User: The target is extracellular matrix protein 1 from Cypriniformes.

Target sequence: MVWTSTILSILILQFISLGGGQNTDPDVLLKSSFPPAQPSLMNLNAICLHGSGRARYPASIFPPSGYAYARRAGNAVNRLEAWFSQCCNEDVARGNGEILCCAKQAWEAALSQFCTEEFSTMTMPHECCERRGEDRWNCFTTQAPNPYYKSLPGNLAPVVPADRIFTWDPNTC

Starting nanobody, numbered sequentially: DVQLQASGGGSVQAGGSLRLSCVASQNVSLFLSVGWYRQVPGSQRERVALIKDDKITYAGSVEGRFTISRDNAKNSIYLQMNNLKPEDSAVYYCRAREGLIYWGQGTQVTVSS

This is the structural model for those sequences.
Amino acid sequence: MVWTSTILSILILQFISLGGGQNTDPDVLLKSSFPPAQPSLMNLNAICLHGSGRARYPASIFPPSGYAYARRAGNAVNRLEAWFSQCCNEDVARGNGEILCCAKQAWEAALSQFCTEEFSTMTMPHECCERRGEDRWNCFTTQAPNPYYKSLPGNLAPVVPADRIFTWDPNTC
Amino acid sequence: DVQLQASGGGSVQAGGSLRLSCVASQNVSLFLSVGWYRQVPGSQRERVALIKDDKITYAGSVEGRFTISRDNAKNSIYLQMNNLKPEDSAVYYCRAREGLIYWGQGTQVTVSS
């Protein structure tokens, strides 16, 4: 009995090591989410209604090294989704124009922070970050894989708090 | 597009009761939140009662006197207003939220001394 229990424990540990873990391909993790789409009246309902069904990228799903780009892109998604939750809060805005304005500023803030982080590395930055003004925003918008902010079927995203404070200016609406 | 039809306003004496109704053009269980707001001329709309995530909140000035409810079978949202006071006089609006916000037309409530 003791010998068979020891063998089973070894096999279980080997199977868990081979079949499990946090070694997910960064391209697969980000394929459906990055870059995030520009908020518009066409997608604002989904932004506010389906946020819990869209992907999040907590630090725990990445290996310790070798995925710096994927981490930065995932962090931009995490920030934006947290800030969308802020914009969609019942106490923040009185009407859909204010929600949209907040969401647009959140989107620009999340991508601006991403580009700041891209320029702070030794690798080539994301191509859209090398553009300026509206050309930058159009570049990100045309590359967005989920323009209507659809949720993943059966997905319930983990809560990932924003690692940056976000405020928005209602006077520039 | 979601449409909301509010009704049930009127004039009552202080201490009286009214029941406001709001009928939605779609299933009210699909909204993230439903609520009642009121507005006095020259002021911003203020929240009176809200149902969100099956939790109910009230403005402090109406707590204990007003009750919000919804009836999914009738696609309706209600505000039962008891022990009415002159300061409750306002135009009352129902609101529903999916992600977007939808407003009903106002219904006048007038409470006389």

Model: All structures and binding outcomes here are computed predictions, not measurements.

User: Which way do L to Y at position 50 and G to N at position 99 shift predicted affinity?

Model: Downward; affinity likely drops. Neither the starting nanobody nor this design, altered in CDR2 and CDR3, docks convincingly, so no contacts explain the decline.

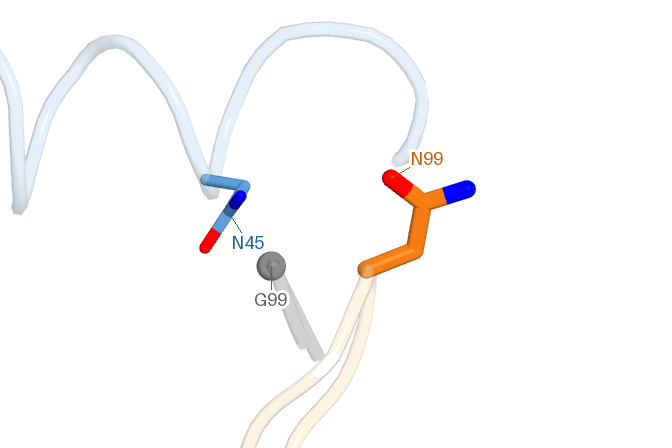
G to N at position 99 near target N45, superposed on the new pose, with old side chains gray, new ones orange and target residues blue. In every panel, a dashed line is a polar contact in that particular model; only those that persist from model to model count as bonds in the text.

User: Do G to I at position 99 and L to H at position 100 improve recognition?

Model: No, predicted recognition worsens. These CDR3 substitutions add bulk at 99 and polarity at 100, but the placement remains too uncertain to say why they hurt.

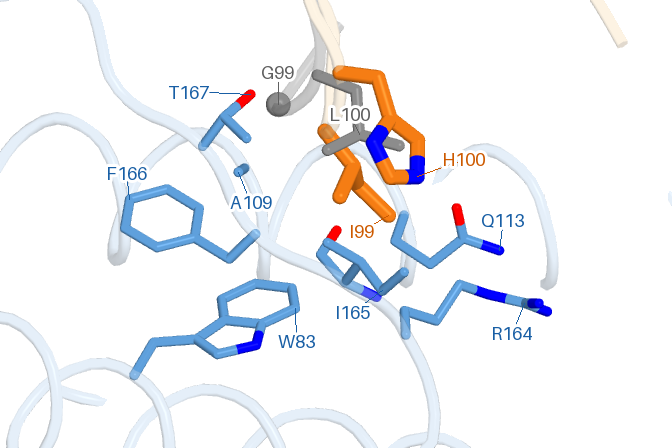
The substitutions at 99 and 100, superposed on the new pose near target W83, Q113 and F166.

User: Would I regret ordering L to K at position 32 with I to V at position 101?

Model: Probably; predicted binding gets worse. Adding a charge in CDR1 and shortening a CDR3 side chain still yields no reliable complex to interpret. The starting sequence remains the running best.

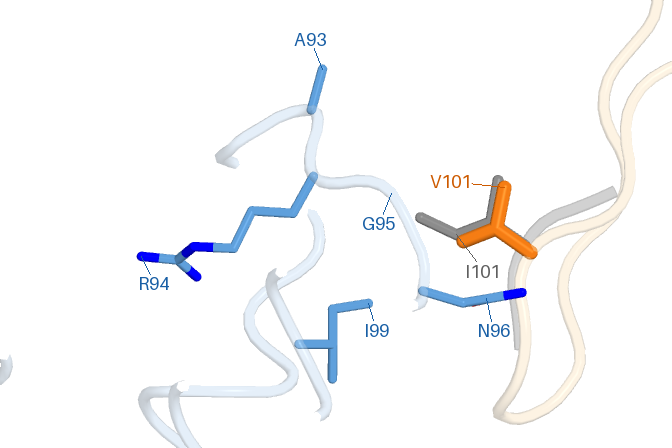
I to V at position 101, with target G95, N96 and I99.

User: Do L to R at position 50 and E to Y at position 98 make a better binder than the running best?

Model: Yes, it is predicted to be better, and a credible pose emerges. In CDR2, R50 forms a salt bridge with D91 in a target loop. In CDR3, Y98 rests against the target's helical L49. A positive charge facing an acid and a ring covering a leucine both plausibly help, and both carry forward.

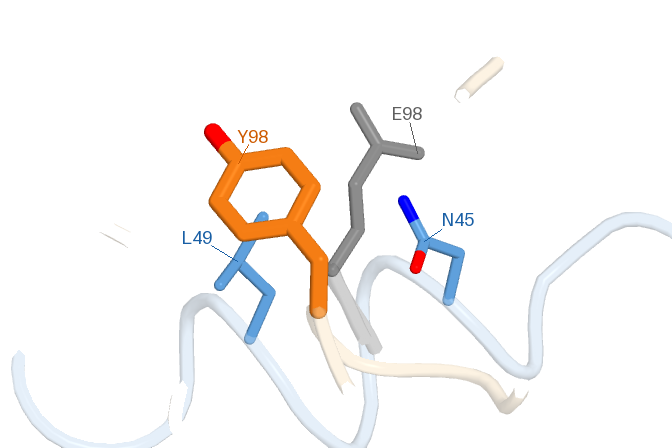
E to Y at position 98, with target N45 and L49.

User: Where does affinity go with G to R at position 99 and I to N at position 101?

Model: Sharply downward in the prediction, and the pose becomes unreliable. The binder's G99 grazes target N45, C48 and L49, perhaps leaving little room for arginine. The binder's I101 nestles against target G95 and I99, with a backbone hydrogen bond to N96, and polar asparagine probably suits that patch poorly.

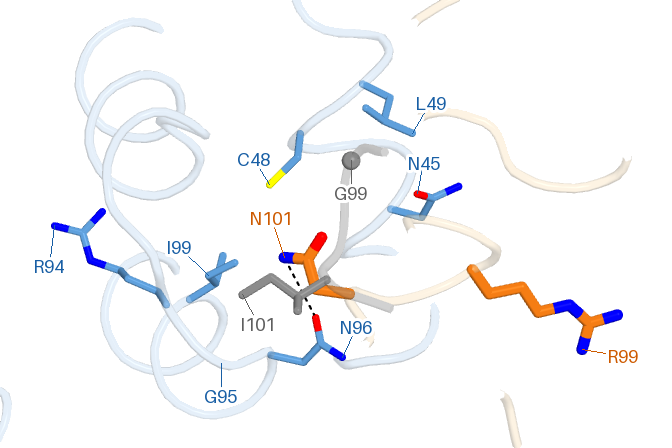
The substitutions at 99 and 101, with target N45, L49, G95 and I99.

User: Is recognition improved by R to E at position 97 and L to W at position 100?

Model: No, predicted recognition is far worse, with no dependable pose. In CDR3, R97 hydrogen-bonds to the backbone of target C88 and E90, where glutamate may be repelled by the acidic loop. The binder's L100 lies against target L44, N45 and N96, a space tryptophan may overfill.

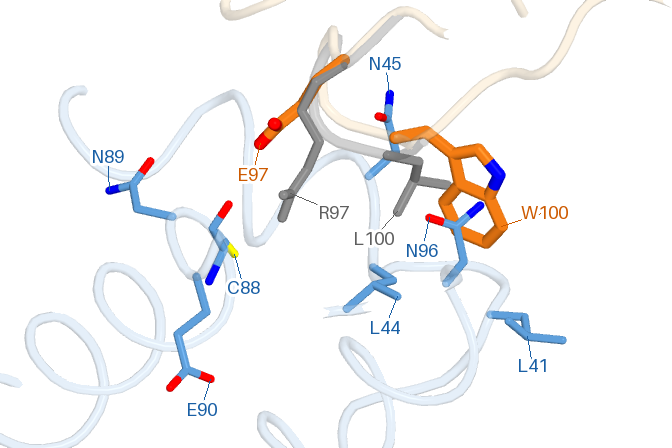
The substitutions at 97 and 100, overlaid on the earlier pose with target L44, N45 and E90.

User: Are R to A at position 50 and I to N at position 101 an order I'd regret?

Model: Probably; modelled binding weakens and the docking turns uncertain. Alanine cannot keep the binder's salt bridge to target D91, and asparagine again replaces the nonpolar side chain against target G95 and I99. Either could be responsible.

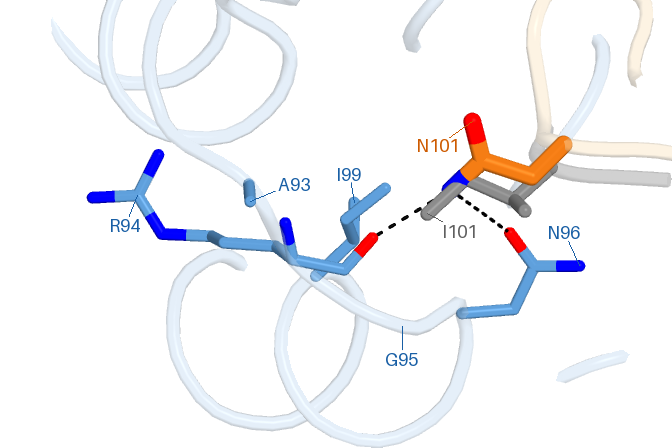
I to N at position 101, with target G95, N96 and I99.

User: Do R to M at position 97 and L to I at position 100 beat the running best?

Model: Yes, by a large predicted margin, and both are kept. The binder's M97 leans on target E90, replacing arginine's hydrogen bonds. Its I100 retains leucine's packing on target L44, N45 and N96, without the backbone bond to N45.

Elsewhere, target E90 gains a hydrogen bond from binder S33 and salt bridges from R50 and K52. This seems to outweigh losing binder R47's bridge to target D91 and I101's contact with target I99.

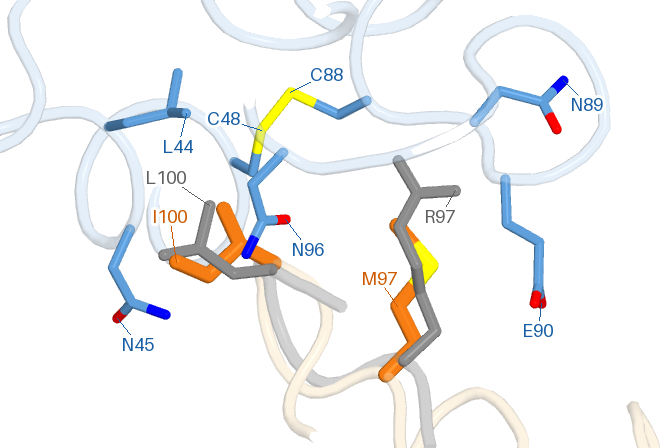
The substitutions at 97 and 100, with target L44, N45, E90 and N96.

User: Predict the affinity shift for R to Y at position 50 with G to D at position 99.

Model: Affinity likely drops steeply, and no trustworthy pose remains. Tyrosine lacks the charge that pairs binder R50 with target E90 and D91. Aspartate brings a charge where the binder's glycine skims target C48 and L49, which may also be costly.

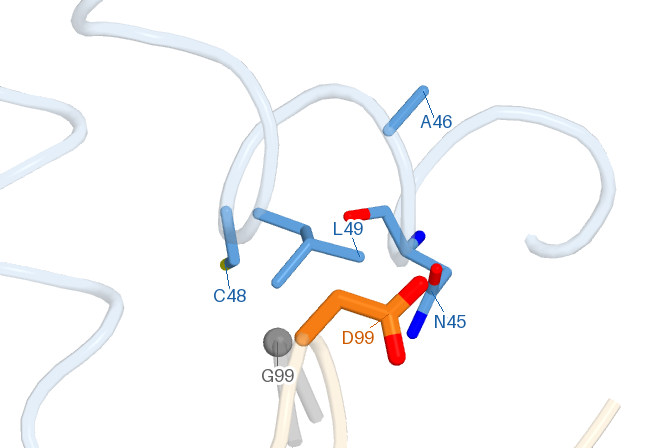
G to D at position 99, overlaid on the earlier pose with target N45, C48 and L49.

User: Do S to G at position 33 and R to K at position 50 confer better recognition?

Model: No, it is predicted to be much worse. In CDR1, glycine gives up serine's hydrogen bond to target E90. The binder's K50 bridges to target D91 but not E90, and its K52 also lets go of E90. New contacts with target N89 and I99 apparently cannot compensate, suggesting that the network around E90 matters beyond charge alone.

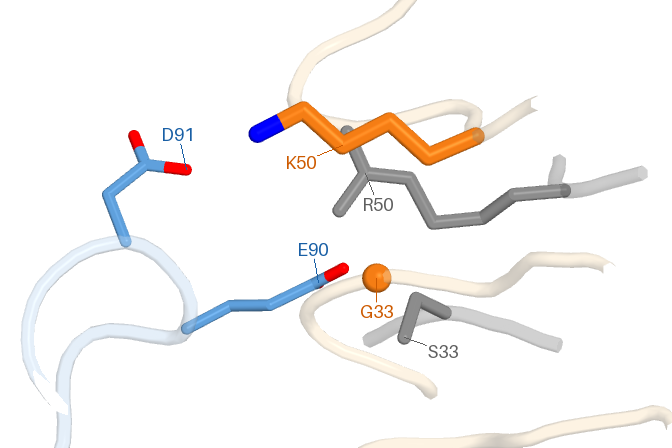
The substitutions at 33 and 50, with target E90 and D91.

User: Would I regret L to K at position 32 with R to K at position 95?

Model: No, predicted binding improves, making this the running best. Binder position 32 has no lasting target contact either way, and K95 in CDR3 keeps arginine's salt bridge to target E90. The binder's I100 gains a backbone bond to target N45, and I101 regains target I99. However, binder K52 loses its bridge to E90, and Y98 and Y102 lose their bonds to N45. These trades don't clearly explain the gain.

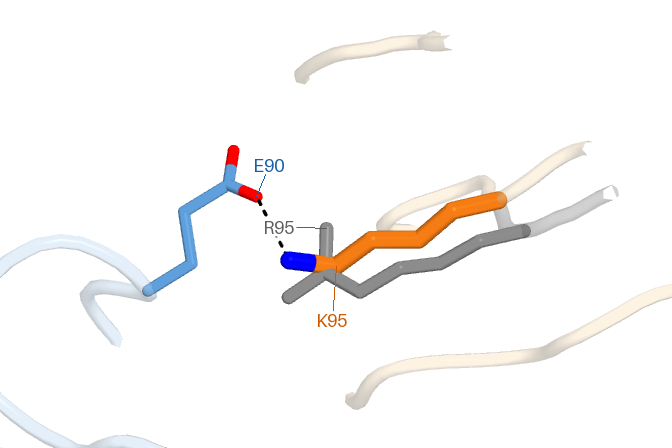
R to K at position 95, with target E90.

User: Is the design with I to V at positions 100 and 101 a better binder?

Model: No, it is computed to be far poorer. The binder's V100 still sits against target L44, N45 and N96 but loses the backbone bond to N45. Its V101 keeps the backbone bond to N96 but no longer packs against target G95 and I99, probably because valine is a carbon shorter.

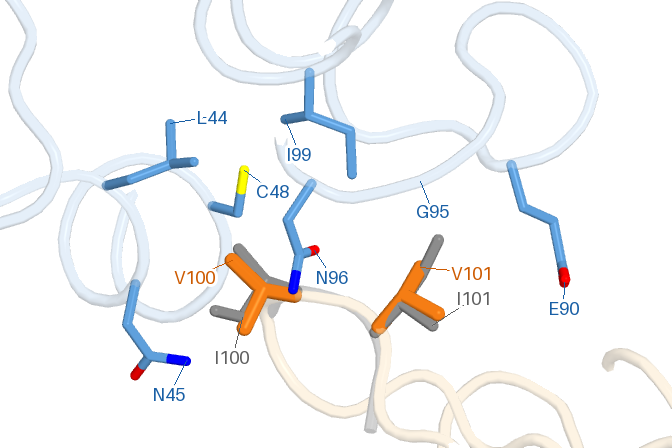
Valines at 100 and 101, with target L44, N45, G95 and I99.

User: How does affinity respond to K to Y at position 32 and I to V at position 101?

Model: It likely falls a long way. Neither residue at binder position 32 steadily touches the target, while V101 again loses the packing on target G95 and I99. The repetition points to valine at 101, although an indirect effect from position 32 remains possible.

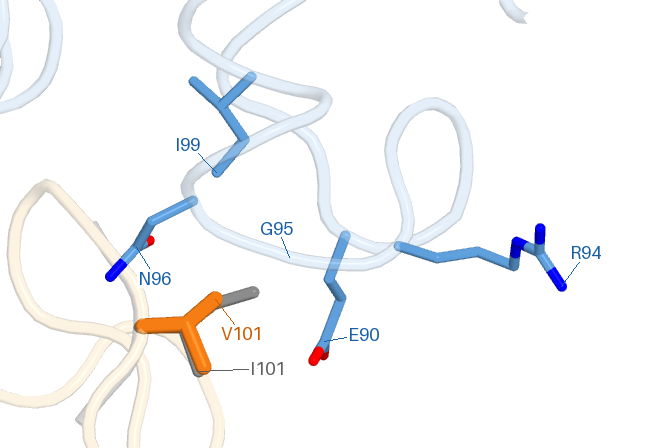
I to V at position 101, with target G95, N96 and I99.

User: Does recognition benefit from K to N at position 52 and G to Y at position 99?

Model: No, modelled recognition worsens greatly. In CDR2, neutral N52 loses lysine's salt bridge to target D91. The binder's Y99 does pack against target N45 and L49, but neighboring I100 leaves target L44 and N45 and meets target I99 instead. The ring seems to gain its contacts by displacing its neighbor.

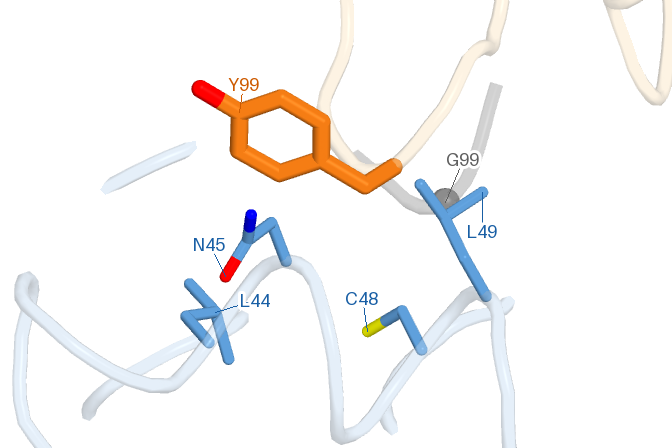
G to Y at position 99, with target L44, N45, C48 and L49.

User: Would I regret ordering K to G at position 32 with Y to P at position 102?

Model: Probably; predicted binding is much weaker, with no convincing pose. The binder's K32 has no steady contact and Y102 only brushes target N45, so lost contacts explain little. Flexible glycine in CDR1 or rigid proline in CDR3 may disturb the loop shapes.

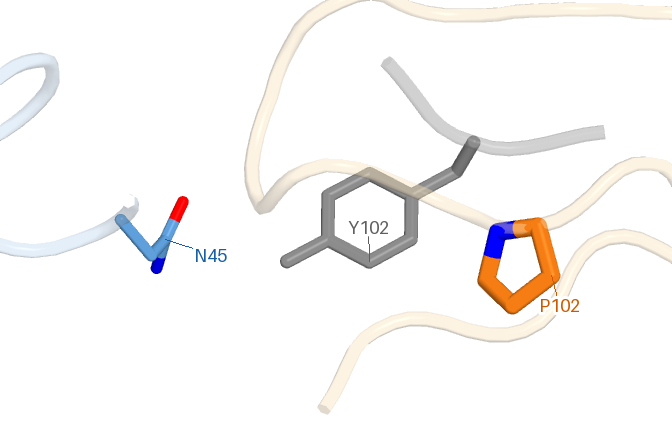
Y to P at position 102, overlaid on the earlier pose with target N45.

User: Do R to Y at position 50 and G to T at position 99 outdo the running best?

Model: No, the design is predicted to be far poorer and lacks a reliable pose. The binder again loses R50's pairing with target E90 and D91, and branched threonine may crowd target N45, C48 and L49 where glycine fits.

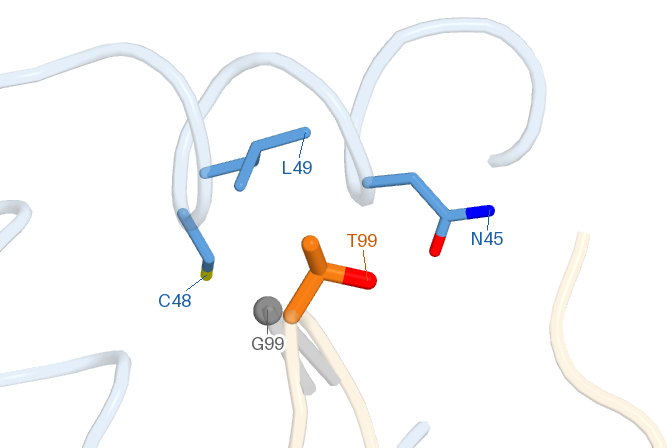
G to T at position 99, with target N45, C48 and L49.

User: Which way does affinity move with K to R at position 52 and I to L at position 100?

Model: Neither way; it is likely about unchanged, so the running best stands. The binder's R52 bridges to target E90 in place of D91. Its L100 still covers target L44, N45 and N96 and adds target I99, but lacks the backbone bond to N45. Similar chemistry seems to give an even trade.

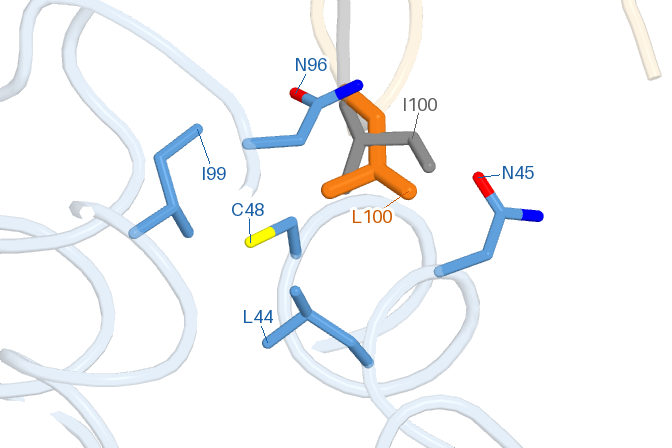
I to L at position 100, with target L44, N45, N96 and I99.

User: Do I to V at position 100 and Y to W at position 102 improve recognition?

Model: No, predicted recognition is essentially unaffected, and neither is kept. The binder's V100 preserves the packing on target L44, N45 and N96 and the backbone bond to N45. Its W102, like tyrosine, only skims N45. This further suggests that position 101 drove the loss in the double-valine design.

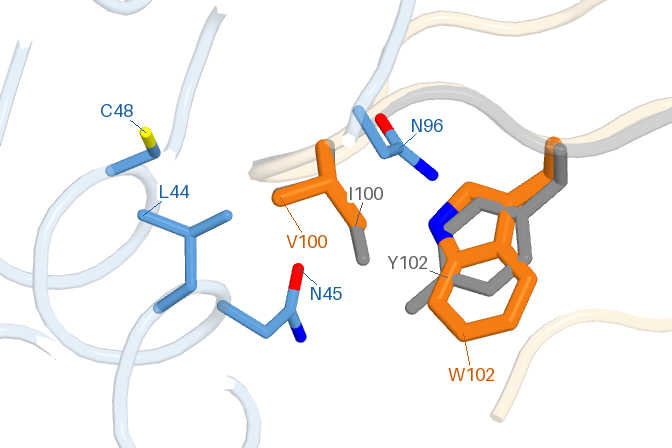
The substitutions at 100 and 102, with target L44, N45 and N96.

User: Which design is best overall, and what does this target want?

Model: The design carrying K32, R50, K95, M97, Y98 and I100 is predicted to bind far better than the start, with a confident interface.

Its sequence is: DVQLQASGGGSVQAGGSLRLSCVASQNVSLFKSVGWYRQVPGSQRERVARIKDDKITYAGSVEGRFTISRDNAKNSIYLQMNNLKPEDSAVYYCKAMYGIIYWGQGTQVTVSS

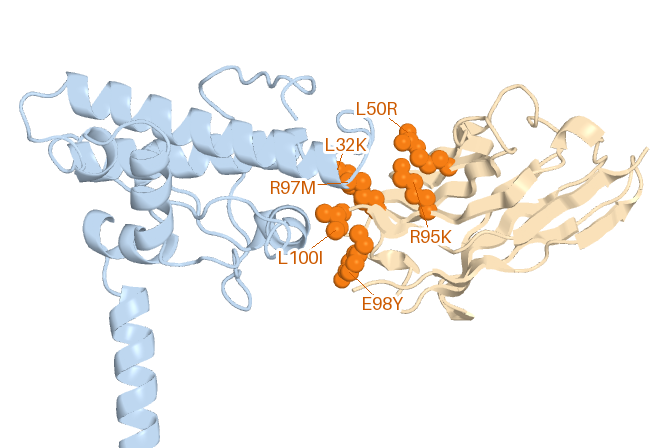
The final complex, with the target pale blue, the binder pale orange and side chains differing from the start as orange spheres.

Substitutions come in pairs, so individual roles are inferred. At the target's acidic loop, E90 and D91, the predictions favor positive charges and hydrogen-bond donors on the binder: R50, lysine or arginine at 52, K95 and S33, with M97 lying along target C88 to E90.

Against the target's helices, they favor nonpolar packing from CDR3: Y98 on target L49, a medium aliphatic side chain at 100 on target L44, N45 and N96, and isoleucine at 101 on target G95 and I99.

They argue against replacing binder R50 or G99, shortening I101 or making it polar, and removing the charge at 52. Glutamate at 97, tryptophan at 100, glycine at 32 or 33 and proline at 102 also appear only in designs with weaker predicted binding.